The binder covered a surface of adenine phosphoribosyltransferase made up of an exposed strand edge, a hydrophobic patch beside it, and a polar pocket bordered by a loop rich in threonine and glycine. All structures and binding effects described here were computed, not measured.

Target sequence: MSDLIKNSIRAIHDYPKAGIVFRDITPLLADGAAFKATIDAFVQRYSDKNLTKIVGMEARGFIFGTALAYALGIGFVPLRKPGKLPSKTLSQSYALEYGEDALEMHVDALSADDHVLVIDDLLATGGTVLAAIKLIKQTDASVEECAFVITLKDLPGAQRLQEASIPYYTLCEF

Starting minibinder, 73 residues: GELSEEEEKKLEEIFYNALDNYQHDPDEPDSRFMTIQFSPKVIKEMFEDFKKNGVKAFIKELKEIGEKALKKQ

## Variant 1: positions 65 and 73

Isoleucine 65 was changed to leucine and glutamine 73 to valine. The isoleucine, in the binder's third helix, lay against target Ile20 and Phe22, while the terminal glutamine grazed target Ile12. The modelled interface was essentially unchanged, and the starting design was retained. The leucine added target Pro16 and the valine settled against Ile12, but this extra nonpolar contact brought no net benefit.

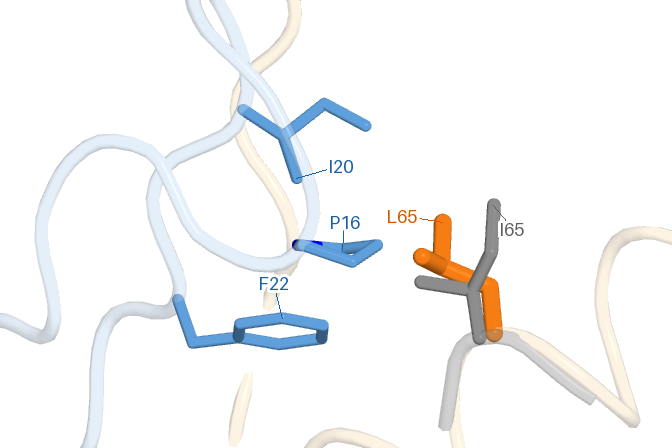
Isoleucine 65 (old side chain, gray) to leucine (new, orange), with target Pro16, Ile20 and Phe22 in blue. Only one of the repeated predictions is pictured each time, with dashes for its possible hydrogen bonds; the description keeps to bonds found in a majority of the models.

## Variant 2: position 24

Binder His24, in the first helix, hydrogen-bonded to target Asp120 and Thr128. On changing histidine 24 to phenylalanine, the modelled interface deteriorated. The new ring could not be placed reliably. It lacks hydrogen-bonding groups, which probably made it a poor partner for this polar pocket.

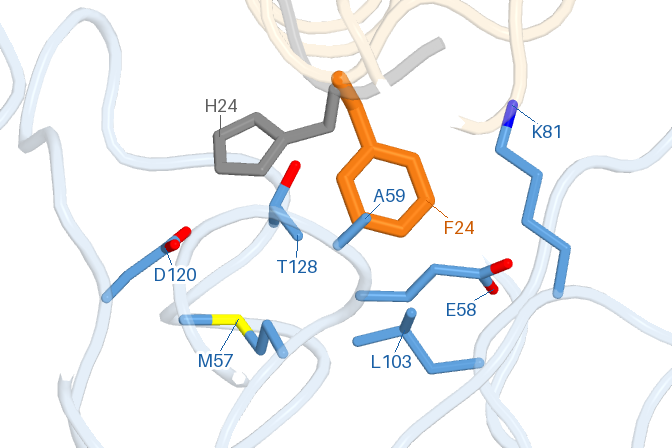
Histidine 24 to phenylalanine, with target Glu58, Asp120 and Thr128.

## Variant 3: positions 24 and 34

Histidine 24 to lysine, at the same pocket, was combined with methionine 34 to phenylalanine, where the binder's strand touched target Asp24. The modelled interface held steady, and neither replacement was kept. The lysine formed a salt bridge with target Asp120 and a hydrogen bond to the Leu122 backbone, while the phenylalanine met target Phe22 and Asp24. Lysine plausibly preserved the histidine's polar role, although opposing effects could have cancelled.

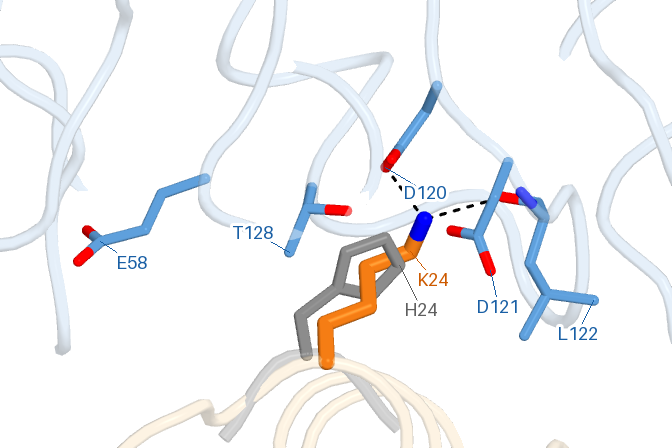
Histidine 24 to lysine, with target Asp120, Leu122 and Thr128.

## Variant 4: position 21

Asparagine 21 to glutamine lengthened a first-helix side chain that hydrogen-bonded to target Lys81 and Tyr94 and touched Leu96 and Asp101. This made little difference to the modelled interface and was not adopted. The glutamine kept only the Asp101 contact, suggesting that those hydrogen bonds contributed little or were offset elsewhere.

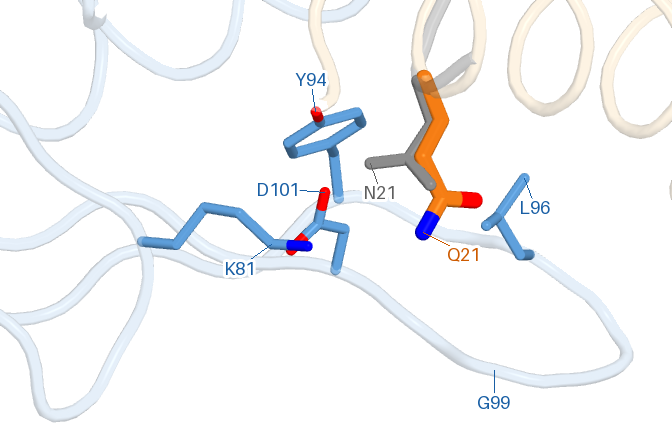
Asparagine 21 to glutamine, with target Lys81, Tyr94 and Asp101.

## Variant 5: position 69

In the third helix, alanine 69 was changed to isoleucine. The alanine had reached only target Phe22. The modelled interface improved, making this the best design so far. The isoleucine spanned target Ile12, Tyr15 and Phe22, probably burying hydrophobic surface that a methyl group had left open.

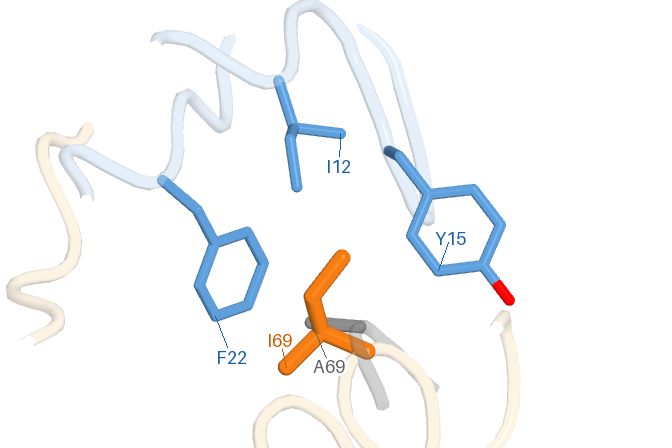
Alanine 69 to isoleucine, with target Ile12, Tyr15 and Phe22.

## Variant 6: position 31

Serine 31 to asparagine altered a binder loop residue whose backbone hydrogen-bonded to target Arg60. The modelled interface neither improved nor deteriorated appreciably, so serine stayed. The asparagine made the same bond, as might be expected of a main-chain contact.

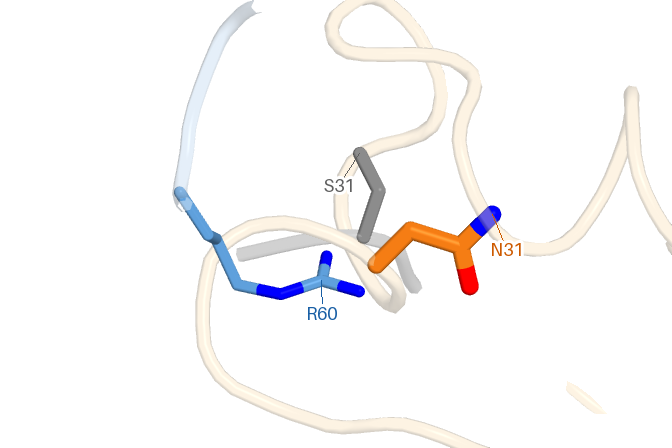
Serine 31 to asparagine, with target Arg60.

## Variant 7: position 20

Aspartate 20 was changed to arginine. From the first helix, the aspartate hydrogen-bonded to the target backbone from Thr125 to Thr128 and to both threonine side chains. The modelled interface deteriorated sharply. The arginine merely rested against Thr128, and the network was gone. A loop presenting backbone amides and hydroxyls suits a compact anion, which likely explains why a long cation fared so poorly.

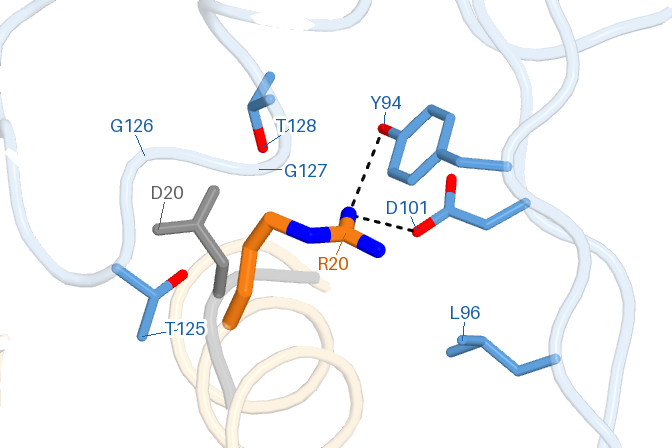
Aspartate 20 to arginine, with target Thr125, Gly126, Gly127 and Thr128.

## Variant 8: positions 17 and 38

Asparagine 17 to glutamate was paired with phenylalanine 38 to leucine. The asparagine, in the first helix, touched target Tyr94 and hydrogen-bonded to Arg160 and the Ala95 backbone; the phenylalanine, on the strand, contacted target Ile20. Together the replacements improved the modelled interface, and both were carried forward. The glutamate lay against target Leu96, the leucine kept the Ile20 contact, and binder Ala18 and Asn21 gained contacts with target Tyr98. A small shift of the helix may have helped, but neither replacement could be credited separately.

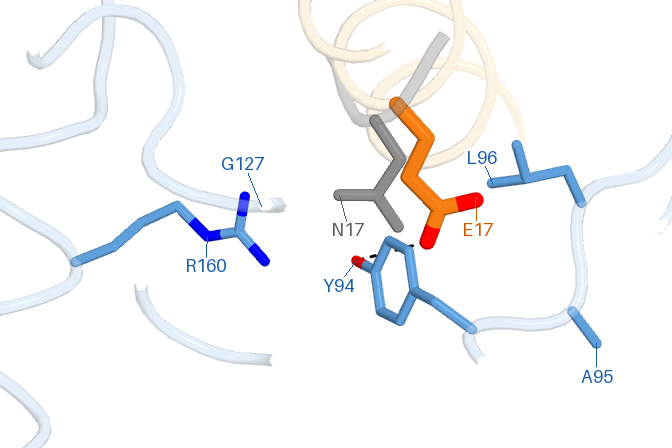
Asparagine 17 to glutamate, with target Tyr94, Ala95, Leu96 and Arg160.

## Variant 9: position 69

Isoleucine 69 to alanine restored the original residue where the binder now covered target Ile12, Tyr15 and Phe22. The modelled interface deteriorated, and isoleucine was retained. Alanine again reached only Phe22, supporting the inference that this patch needed a larger hydrophobic group.

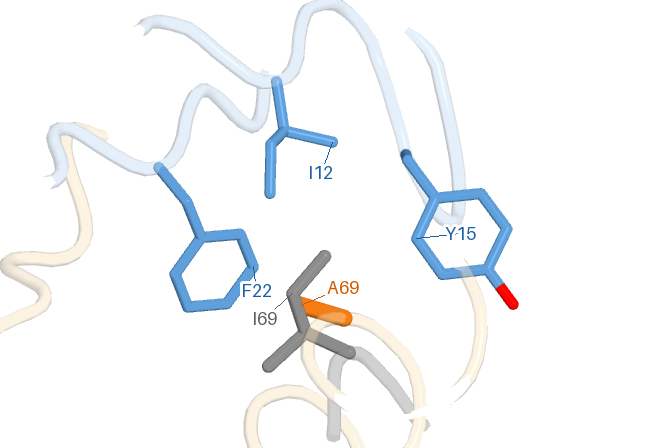
Isoleucine 69 to alanine, with target Ile12, Tyr15 and Phe22.

## Variant 10: position 27

Binder Asp27, in the loop after the first helix, formed a salt bridge with target Lys84. Changing aspartate 27 to tryptophan caused the modelled interface to deteriorate. The indole found no lasting partner on the target, so a charge pair had apparently been given up with nothing in return.

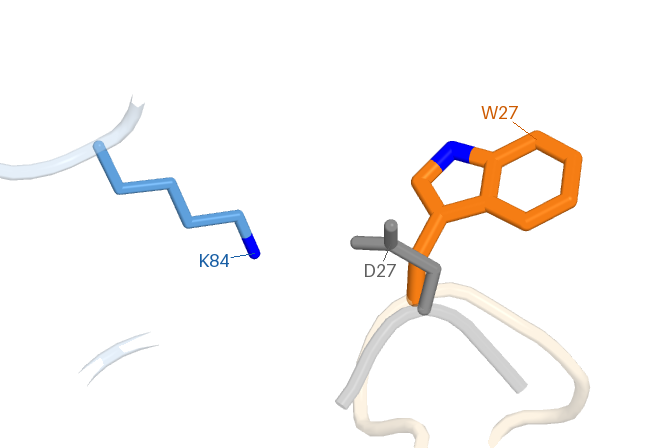
Aspartate 27 to tryptophan, with target Lys84.

## Variant 11: positions 24 and 72

This variant combined histidine 24 to valine with lysine 72 to phenylalanine. The histidine hydrogen-bonded to target Asp120 and the Leu122 backbone, and the lysine, near the binder's end, lay across target Ile12 and Tyr15. The modelled interface deteriorated. The phenylalanine kept the lysine's partners, whereas the valine made no consistent contact. Lost hydrogen bonding in the pocket would fit variants 2 and 3, though the phenylalanine may also have contributed.

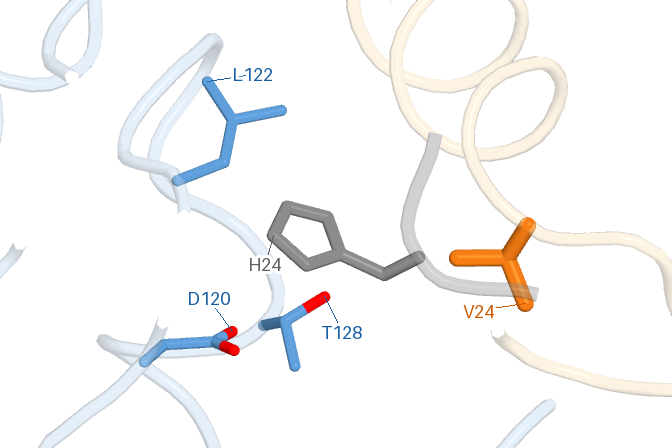
Histidine 24 to valine, with target Asp120, Leu122 and Thr128.

## Variant 12: positions 17 and 42

Glutamate 17 was changed to tyrosine and valine 42 to glutamine. The glutamate touched target Leu96, and the valine, in the second helix, touched target Lys17 and Gly19. A large deterioration of the modelled interface followed. The tyrosine lay among target Tyr94, Asp101, Thr128 and Ala131, while the glutamine hydrogen-bonded to the backbone of target Ala18. First-helix contacts with target Glu97 and Tyr98 were lost. The bulky ring may have displaced that helix, but losing the valine's nonpolar contacts could also have mattered.

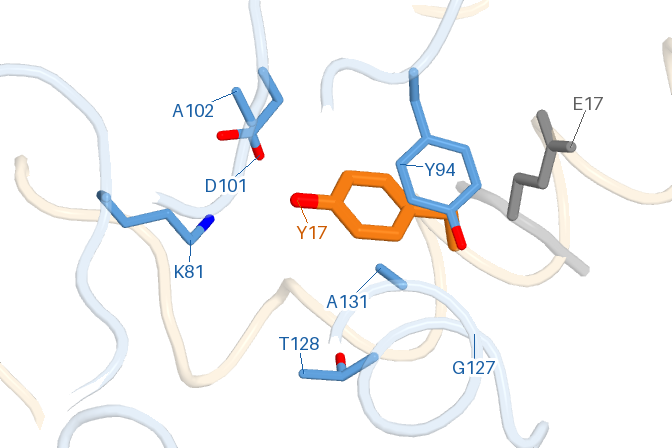
Glutamate 17 to tyrosine, with target Tyr94, Asp101, Thr128 and Ala131.

## Variant 13: positions 31 and 72

Serine 31 to aspartate was made together with lysine 72 to tryptophan. The serine's backbone bonded to target Arg60, and the lysine contacted target Ile12 and Tyr15. With this pair, the modelled interface deteriorated. The aspartate lost contact with the target, and the tryptophan reached no new partners. Binder Asp30 engaged Arg60 instead, hinting at a rearranged loop, but the cost could not be assigned to either replacement.

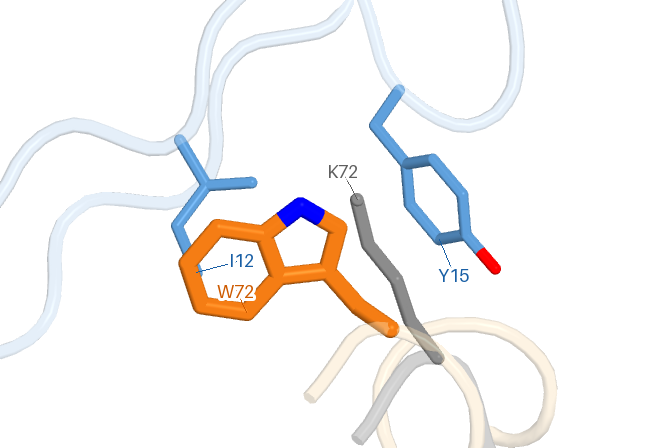
Lysine 72 to tryptophan, with target Ile12 and Tyr15.

## Variant 14: positions 34 and 39

Methionine 34 to histidine and serine 39 to asparagine lay at opposite ends of the binder's strand. The methionine rested on target Phe22 and Asp24, and the serine shared a backbone hydrogen bond with target Gly19. The modelled interface deteriorated markedly. Both new residues kept these contacts, leaving no clear local explanation, although hydrogen bonds to target Tyr15 and Tyr98 disappeared elsewhere.

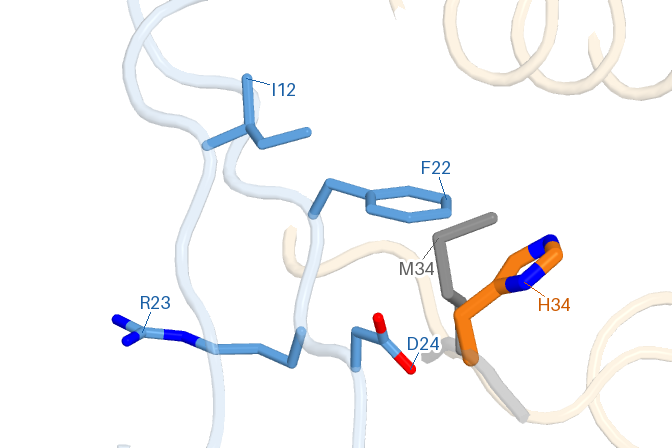
Methionine 34 to histidine, with target Phe22, Arg23 and Asp24.

## Variant 15: position 34

Methionine 34 to phenylalanine was next made alone, at the same contact with target Phe22 and Asp24. Relative to the best design so far, the modelled interface deteriorated greatly. The ring kept both partners, but hydrogen bonds from other binder residues to target Thr125 and Leu122 were lost. A rigid ring may have fitted less readily than flexible methionine. Any such penalty seemed to depend on context, since variant 3 carried this replacement without net loss, in an earlier design and alongside binder Lys24.

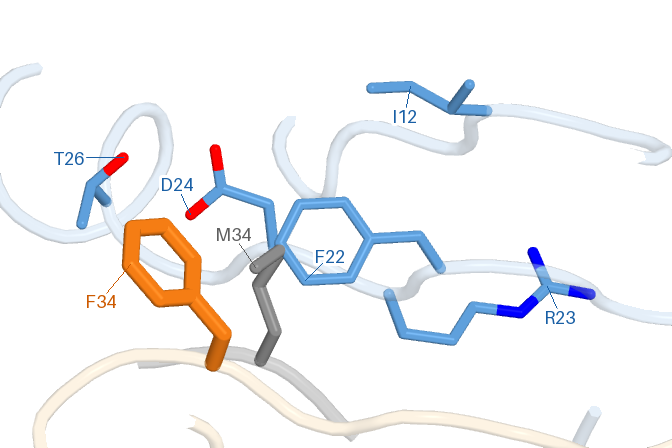
Methionine 34 to phenylalanine, with target Phe22, Asp24 and Thr26.

## Variant 16: position 30

Aspartate 30 to alanine removed a charge from the binder's loop. The aspartate had paired with target Arg60 in the starting design but by now only brushed target Phe22. The modelled interface improved, and the replacement was kept. The alanine was just as marginal a contact, while binder Leu19 and Thr35 gained contacts with target Thr125 and Arg23, respectively. Shedding an unpaired charge near the interface may have helped, though the contacts did not establish a cause.

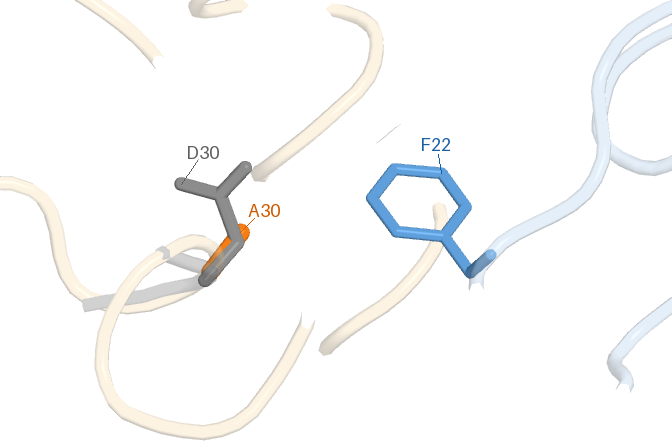
Aspartate 30 to alanine, with target Phe22.

## Variant 17: position 69

Isoleucine 69 to leucine moved the branch point of the side chain facing target Ile12, Tyr15 and Phe22. The modelled interface deteriorated, so isoleucine remained. Leucine reached the same residues, but binder Lys72 lost its contact with Ile12. Because the two isomers are similarly hydrophobic, shape was the likelier cause.

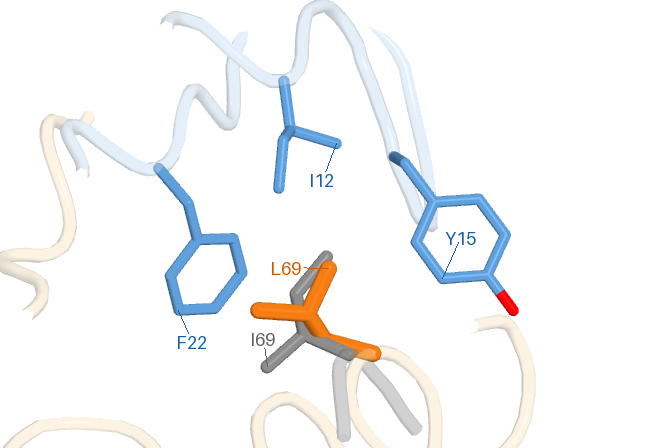
Isoleucine 69 to leucine, with target Ile12, Tyr15 and Phe22.

## The resulting design and the target's preferences

Variant 16 was the best overall, with a confidently modelled interface that was greatly improved over the start. It carried asparagine 17 to glutamate, aspartate 30 to alanine, phenylalanine 38 to leucine and alanine 69 to isoleucine.

Final sequence: GELSEEEEKKLEEIFYEALDNYQHDPDEPASRFMTIQLSPKVIKEMFEDFKKNGVKAFIKELKEIGEKILKKQ

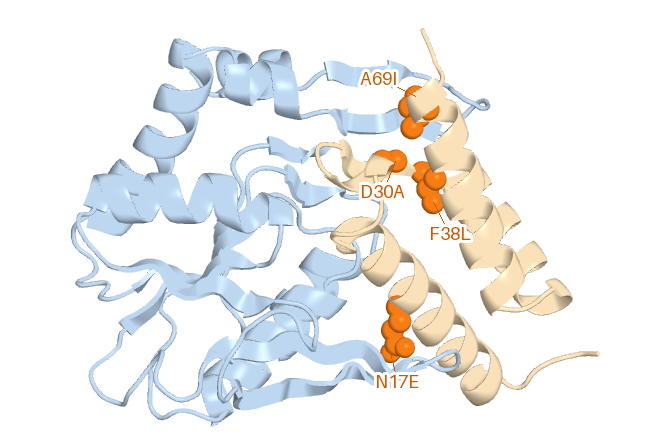
The final complex, with the target pale blue, the binder pale orange and side chains that differ from the start as orange spheres.

The predictions favored a binder that matched each part of the site with different chemistry. At the polar pocket, they favored a compact acid at binder position 20 for the target's Thr125 to Thr128 segment, and a hydrogen-bond donor such as histidine at position 24 for target Asp120. Nearby, an acid at position 27 suited target Lys84. On the hydrophobic patch of target Ile12, Tyr15 and Phe22, isoleucine at position 69 was preferred to both alanine and leucine.

Along the strand edge, binder Phe33, Thr35, Gln37 and Ser39 paired through their backbones with target Ile25, Arg23, Val21 and Gly19, and methionine was the safest choice at position 34. Alanine was favored over aspartate at position 30, and binder Glu17 and Leu38 were favored as a pair.

The predictions argued against arginine at binder position 20, nonpolar residues at 24, tryptophan at 27 and, in the later designs, a ring at 34. Tyrosine at 17, glutamine at 42 and aromatic residues at 72 also warranted caution, although each was seen only alongside a second replacement.